Nanobody mutations against a Pam3 gp18 domain protein

The nanobody covers an exposed strand, the N-terminal stretch and a neighbouring hydrophobic patch of its target, a cyanophage baseplate Pam3 plug gp18 domain-containing protein from Bacillota. All structures and binding outcomes here are computed, not measured.

Target sequence: MKNEYIPIDKELCPYEFSIQIGVELFRIEVLYNDVGDFFSVSLYREEEALVLGEKLVYGVPLFADMYTQAFPAPTIVPLDESGEENTVTYDNLGDSVFLVVDNQ

Starting nanobody: QVQLVETGGGLVQAGGSLRLSCAASGNVSSIKQMGWFRQAPGKQRELVAAILNSGILIYADSVKGRFTISRDNTKGSVYLQMNSLKPEDTAVYYCAAQSHDYISSKFDYWGRGTQVTVSS

Here is the predicted structure of the unmutated complex.
């Protein structure tokens, strides 16, 4: 599969980055829970929290339960394009599992 | 194979501006996304900005509003306009590209880097 992905610097967690879609600027905060071995993300616009603490779950699109007009973005899904993984872990994120952007 | 060459680095005073350029050569039609990373001495390499084919732009929080990534579709070049520079921006800046020549979806191609030094 030849999709592009949103880069994650897992060694920097907790950290934030900005994502710009058209003229809209969002901020994403990335946290890692080492007890449960999972990542979570929060989505902000300016100072407004749109999504707090959404767990990265394999095959589950991010931000799906909020109104899409607040995040008018392509689908972002944690996936392994080879199909060999079925979870998101510290070891596989950025190695075999990526935040894949699907807008094609 | 893709080769990347960065230019535009140098010494600048705080508050100043620089524009970095990255020229891609080789199998440039295989490039999916490009980005700029930086590494200061003794620190981890970090993503500064990325530009996706989908039109999504990604910026490190520390540079948002000051840095702008752009791409020249006719030349396959990527640029980083750096305004309001701070001493904290001092680092070696690397151009990187994701290509579908490899199984991994990582940034697989890297330039040699260009030094940016911001004096106060």
């Amino acid at each position: 599969m030849k999709n592009e992905y949103i880069p994650i610097d897992k060694e920097l967690c907790p950290y934030e980055f900005s994502i710009q879609i058209g003229v809209e600027l969002f901020r994403i905060e990335v946290l890692y829970n080492d007890v449960g071995d999972f990542f979570s993300v929060s989505l902000y616009r300016e100072e407004e929290a749109l999504v707090l603490g959404e767990k990265l779950v394999y095959g589950v699109p991010l931000f799906a339960d909020m109104y899409t007009q607040a995040f008018p973005a392509p689908t972002i899904v944690p996936l392994d394009e080879s199909g060999e993984e079925n979870t998101v872990t510290y070891d596989n994120l950025g190695d075999s599992v990526f935040l894949v952007v699907d807008n094609q | 194979q893709v080769q990347l060459v960065e230019t535009g680095g140098g010494l600048v005073q705080a508050g100043g501006s620089l524009r970095l350029s990255c020229a891609a050569s080789g199998n440039v039609s295989s490039i999916k996304q490009m980005g700029w990373f930086r590494q200061a001495p003794g620190k981890q390499r970090e993503l500064v900005a990325a530009i996706l084919n989908s039109g999504i732009l990604i910026y490190a929080d520390s540079v948002k509003g000051r840095f702008t990534i752009s791409r020249d579709n006719t030349k396959g070049s990527v640029y980083l306009q750096m305004n309001s520079l701070k001493p904290e921006d001092t680092a070696v800046y690397y151009c990187a590209a994701q290509s579908h020549d490899y199984i991994s979806s990582k940034f697989d191609y890297w330039g040699r880097g260009t030094q940016v030094t911001v004096s106060s």

Numbering is sequential along each chain and follows no antibody scheme. Initially, binder Leu57 and Tyr59 in CDR2 pair backbone to backbone with target Gln20 and Ser18. CDR1 meets the target's N-terminal stretch, and CDR3 lies against target Tyr5 and Phe98. Each variant is built on the best design so far and compared with it, and mutations carry forward only where stated.

The first variant, Ile56Val, Tyr59Leu and Ser105Leu, is predicted to impair binding. In CDR3, leucine cannot make the serine's hydrogen bond to target Glu81, and the backbone bond to target Tyr5 also goes. Binder Val56 trades target Pro74 for Ile21, while position 59 keeps its pairing. The lost bonds may explain the decline.

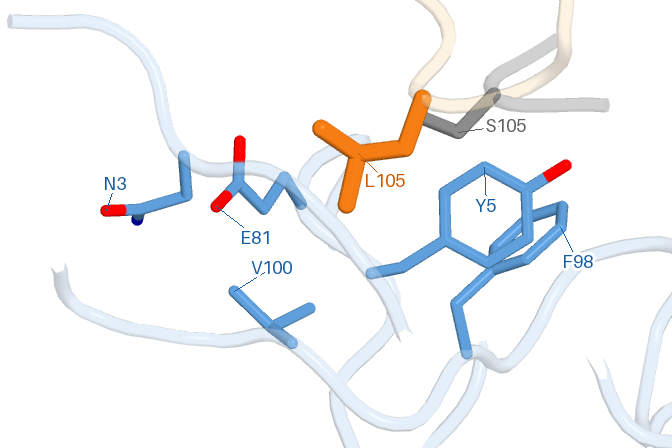
Ser105Leu near target Tyr5, Glu81 and Phe98, with the old side chain gray, the new one orange and target residues blue. Here and below, any dashes link polar atoms that lie close in one sampled model; a bond that most other predictions lack is treated as absent in the text.

With Gln33Ile, His100Glu and Ser105Gly, the nanobody outperforms the start in silico, and all three carry forward. Binder Ile33 in CDR1 replaces a hydrogen bond to target Tyr5 with packing. Binder Gly105 gives up its side-chain contacts but keeps the backbone bond to that tyrosine, perhaps letting the loop settle more easily. Position 100 stays peripheral.

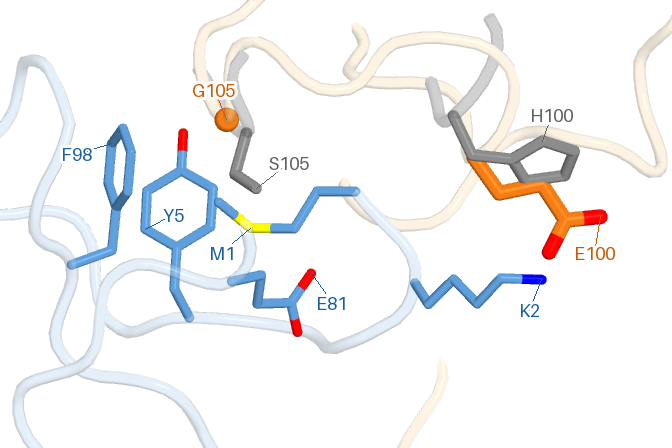
Ser105Gly and His100Glu with target Met1, Lys2, Tyr5 and Phe98.

Ile33Val plus Leu52Asp is predicted to be very harmful. The old side chains rest on target Tyr5 and Glu4 respectively, and the variant has no reliable placement. An aspartate beside that glutamate could be repelled.

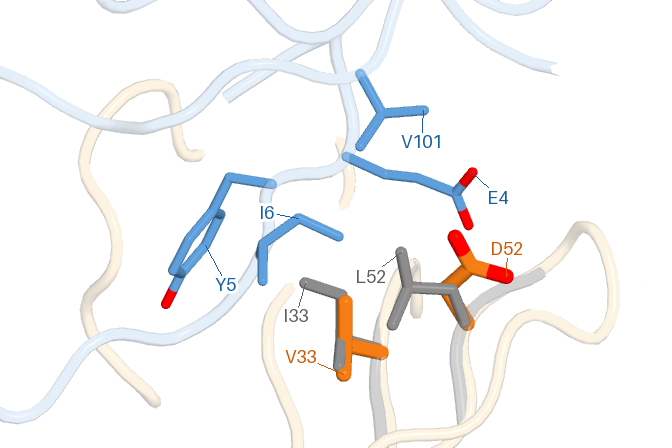
Leu52Asp and Ile33Val laid onto the earlier design's pose, near target Glu4 and Tyr5.

Tyr59Arg with Gln98Asn leaves predicted binding about the same. Binder Arg59 keeps the backbone pairing and adds a hydrogen bond to target Gln20, while the shorter amide at 98 still lies against target Tyr5.

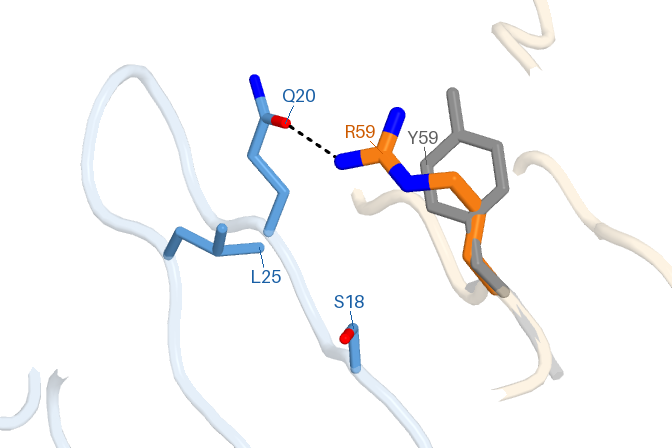
Tyr59Arg beside target Ser18 and Gln20.

Gln98Glu and Tyr102Ser together are predicted to improve binding, and both are kept. Binder Glu98 adds a hydrogen bond to its packing with target Tyr5, a plausible gain because carboxylates are good partners for a tyrosine hydroxyl. Position 102 loses its backbone bond to target Met1, and binder Ser104 now reaches target Phe98.

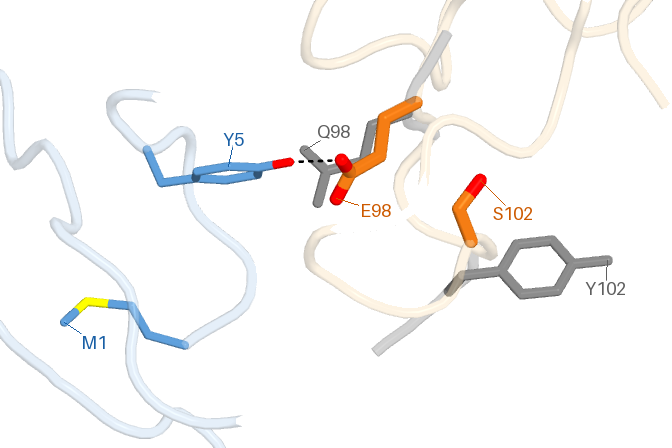
Gln98Glu and Tyr102Ser with target Met1 and Tyr5.

A variant carrying Leu52Ile, Ile56Ala and Phe107Leu underperforms badly in silico. No dependable complex emerges. Previously, binder Leu52 and Ile56 lean on target Glu4 and Ile19, so altered branching and lost hydrophobic bulk may unsettle CDR2. Binder Phe107 has little contact to lose.

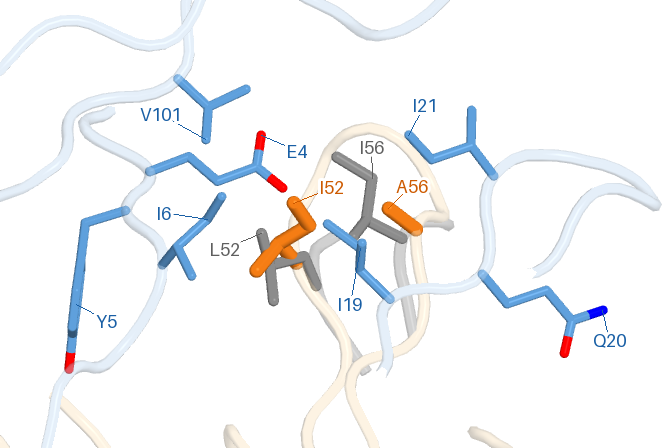
Ile56Ala and Leu52Ile near target Glu4, Ile19 and Ile21.

Ser54Arg with Tyr59Asp is predicted to impair binding severely, and the bound arrangement becomes uncertain. Arginine removes the hydroxyl that bonds to target Glu4. Aspartate, a poor strand former, may also disturb the pairing with target Ser18.

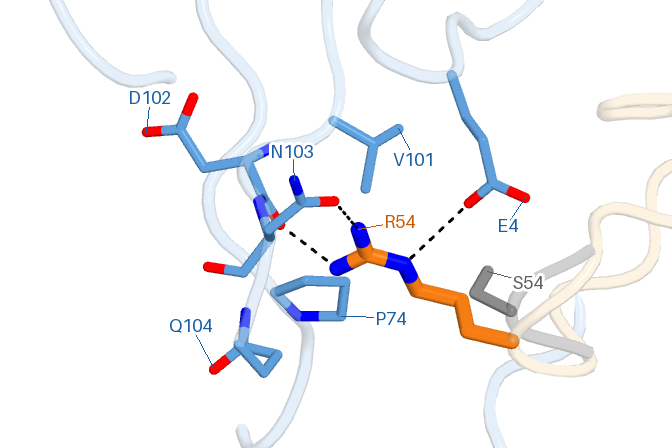
Ser54Arg among target Glu4, Val101 and Asn103.

Tyr59Gly and Lys106Thr are predicted to be harmless, with no clear gain. Even glycine maintains the backbone pairing with target Ser18, suggesting that the ring at 59 is dispensable. Either residue at 106 only grazes target Tyr5.

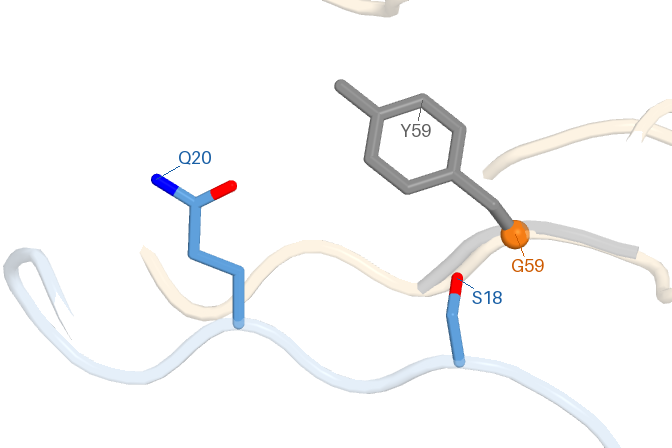
Tyr59Gly opposite target Ser18 and Gln20.

Combining Leu52Asn, Leu57Phe and Ser104Gly is predicted to be strongly harmful. The original residues touch target Glu4, Gln20 and Phe98 respectively, but the variant cannot be placed with confidence. Losing binder Leu52 is again a possible cause, though it is never changed alone.

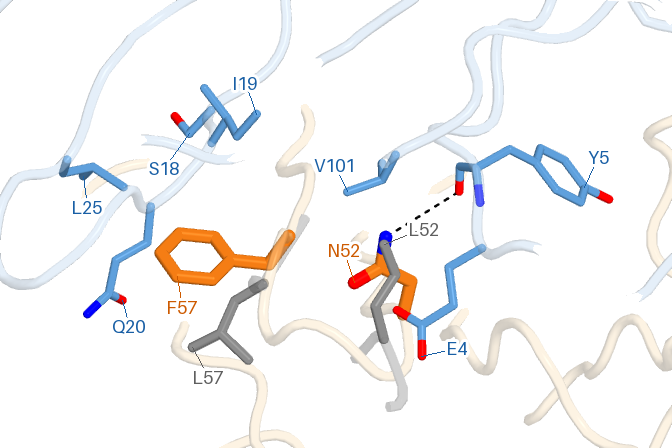
Leu57Phe and Leu52Asn with target Glu4, Ser18 and Gln20.

The Leu57Ala, Ser104Phe variant underperforms in silico. Binder Ala57 retains the backbone bond to target Gln20 but loses the packing against it. The new ring at 104 meets target Tyr5, Phe98 and Val100, so this wider contact apparently either fails to compensate or carries its own cost.

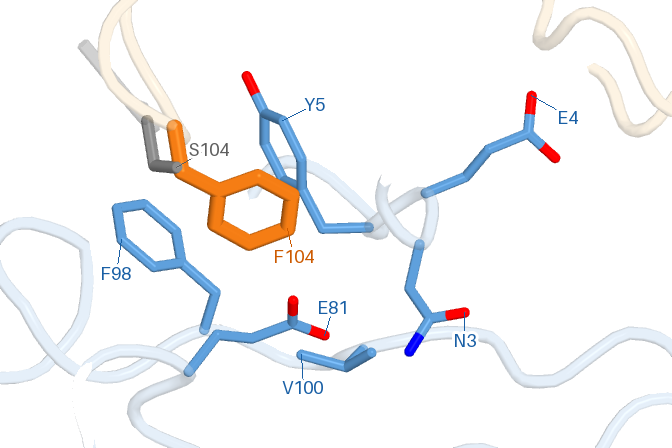
Ser104Phe beside target Tyr5, Phe98 and Val100.

Ser54Arg, now paired with Ile58Met, is predicted to impair binding greatly. Arginine stretches across target Glu4, Val101 and Asn103 but lacks the serine's side-chain bond to the glutamate. Methionine exchanges target Ile19 for Pro7. Either loss could matter.

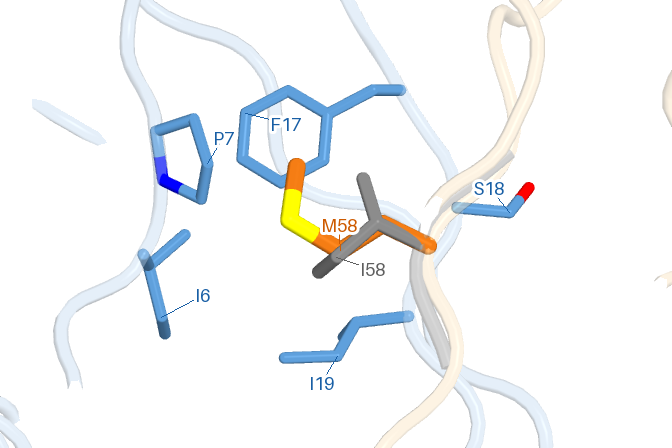
Ile58Met among target Ile6, Pro7, Phe17 and Ile19.

Asn53Arg with Phe107Trp is predicted to be helpful, and both join the best design so far. The contacts do not explain why: position 53 keeps its backbone bond to target Glu4, and 107 still only brushes target Tyr5. A positive charge near the glutamate might contribute.

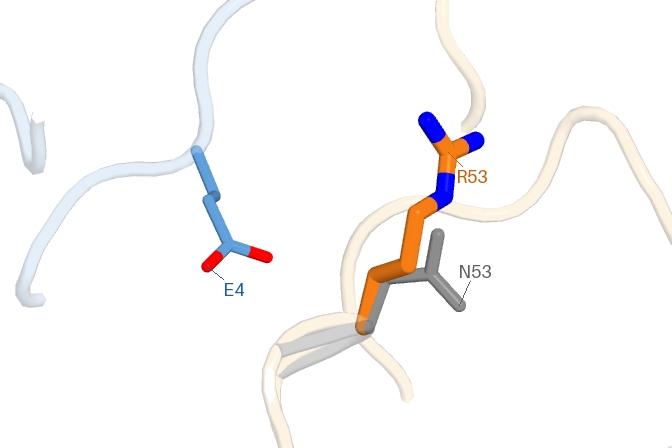
Asn53Arg next to target Glu4.

Val28Ile and Ser99Thr make little difference in silico. Both are conservative changes away from the main contacts, with 28 making no lasting contact and 99 just skimming target Met1, before and after.

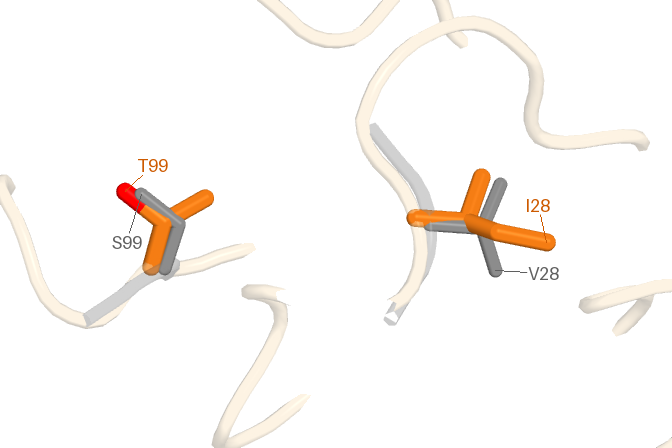
Ser99Thr and Val28Ile, with no target residue near enough to draw.

Together, Ser54Val and Gly105Asp are predicted to be harmful. Valine touches target Glu4 and Asn103, but its side chain cannot donate a hydrogen bond. Aspartate bonds to the backbone of target Met1 while the link to target Tyr5 disappears. A regained salt bridge from binder Lys106 to target Asp95 seems insufficient to offset this.

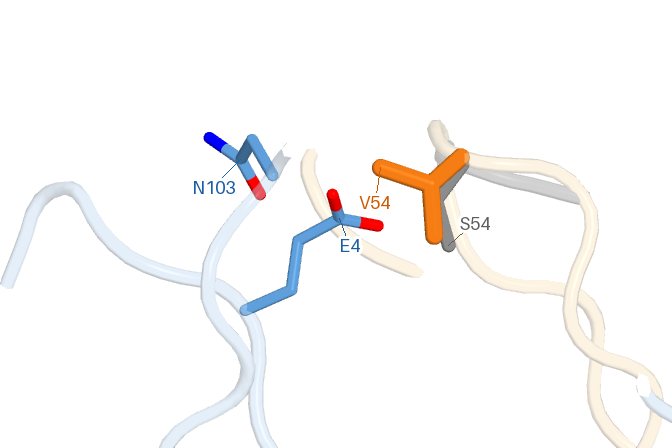
Ser54Val with target Glu4 and Asn103.

Lys32Leu plus Ile103Thr is predicted to be neutral. Position 32 loses a hydrogen bond to target Met1 and extends its packing from target Glu4 to Lys2 and Asn3, possibly an even trade. Position 103 stays off the interface.

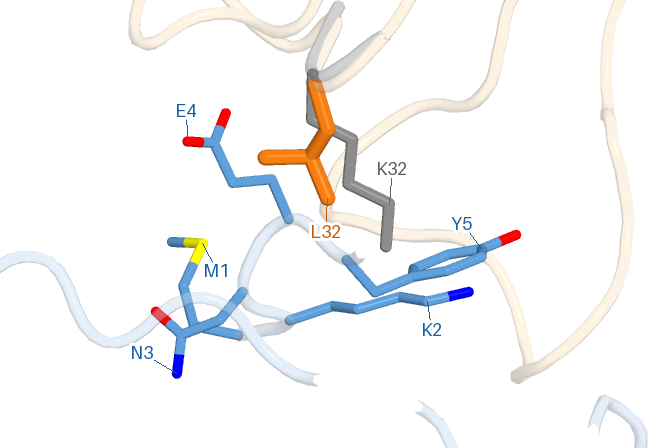
Lys32Leu alongside target Met1 through Tyr5.

With Glu100Pro and Gly105Ala, the design underperforms in silico. Proline gains a backbone bond to target Met1. Alanine keeps the bond to target Tyr5 and adds packing there and on target Met1 and Phe98, but binder Ser104 loses those last two partners. Even a methyl group may crowd this turn.

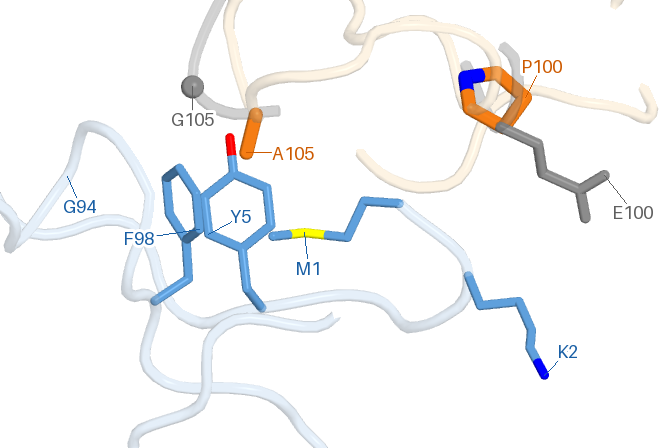
Gly105Ala and Glu100Pro near target Met1, Tyr5 and Phe98.

Leu57Arg and Glu98Asp leave modelled binding essentially unchanged. Arginine's long chain lies against target Gln20 as leucine does, and the shorter acid still bonds to target Tyr5, so both roles appear preserved.

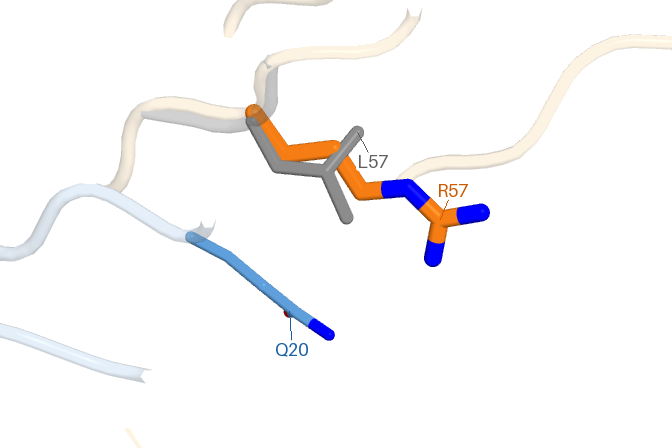
Leu57Arg beside target Gln20.

Arg53Tyr, Ser54His and Glu98Leu are predicted to impair binding sharply. Leucine loses the hydrogen bond to target Tyr5. Histidine bonds to target Glu4 and Asn103 but gives up the backbone bond to the former, while tyrosine keeps its own backbone bond and removes a positive charge. All three may contribute.

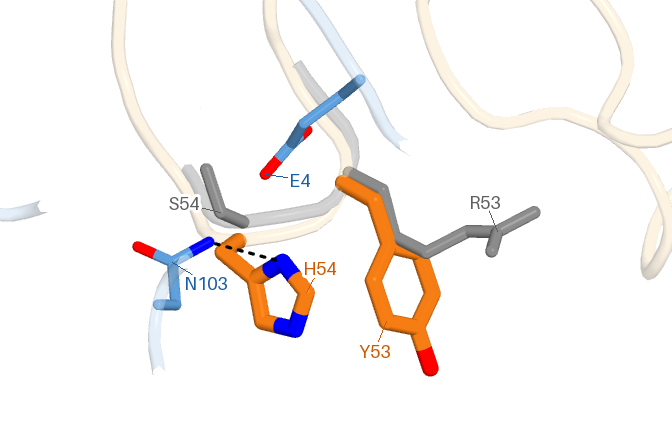
Ser54His and Arg53Tyr with target Glu4 and Asn103.

The best design overall carries Gln33Ile, Asn53Arg, Gln98Glu, His100Glu, Tyr102Ser, Ser105Gly and Phe107Trp. It far outperforms the start in silico, and its interface is predicted with confidence.

Final nanobody: QVQLVETGGGLVQAGGSLRLSCAASGNVSSIKIMGWFRQAPGKQRELVAAILRSGILIYADSVKGRFTISRDNTKGSVYLQMNSLKPEDTAVYYCAAESEDSISGKWDYWGRGTQVTVSS

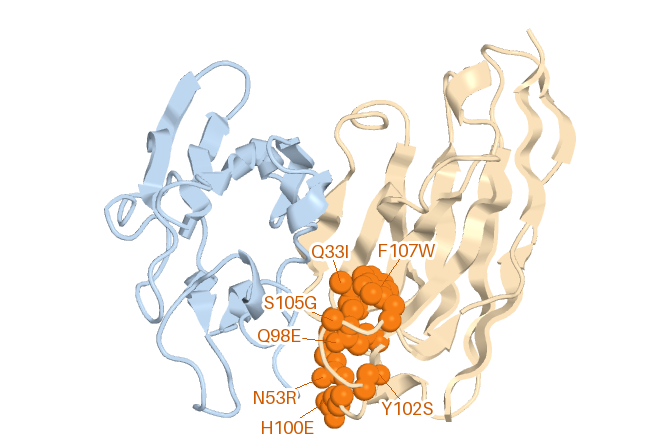
The whole final complex, with the target pale blue, the binder pale orange and side chains that differ from the start as orange spheres.

The predictions favor a binder whose CDR2 pairs with the target strand, through the backbones of positions 57 and 59, while binder Ile56 and Ile58 cover the hydrophobic surface around target Ile19. A long side chain, leucine or arginine, suits 57, whereas 59 tolerates both arginine and glycine. Around target Glu4, the favored binder residues are Leu52, Arg53 and Ser54, the last bonding through both backbone and hydroxyl. Target Tyr5 appears best served by an acid at binder position 98 and glycine at 105, and target Pro7 is covered by binder Ile33 and Leu47.

The predictions argue against replacing binder Leu52 or Ser54, putting leucine at 98, or adding bulk at 105, although these mutations always come with others and their individual effects remain inferred. Extra packing is generally not favored when it costs a hydrogen bond to target Glu4 or Tyr5.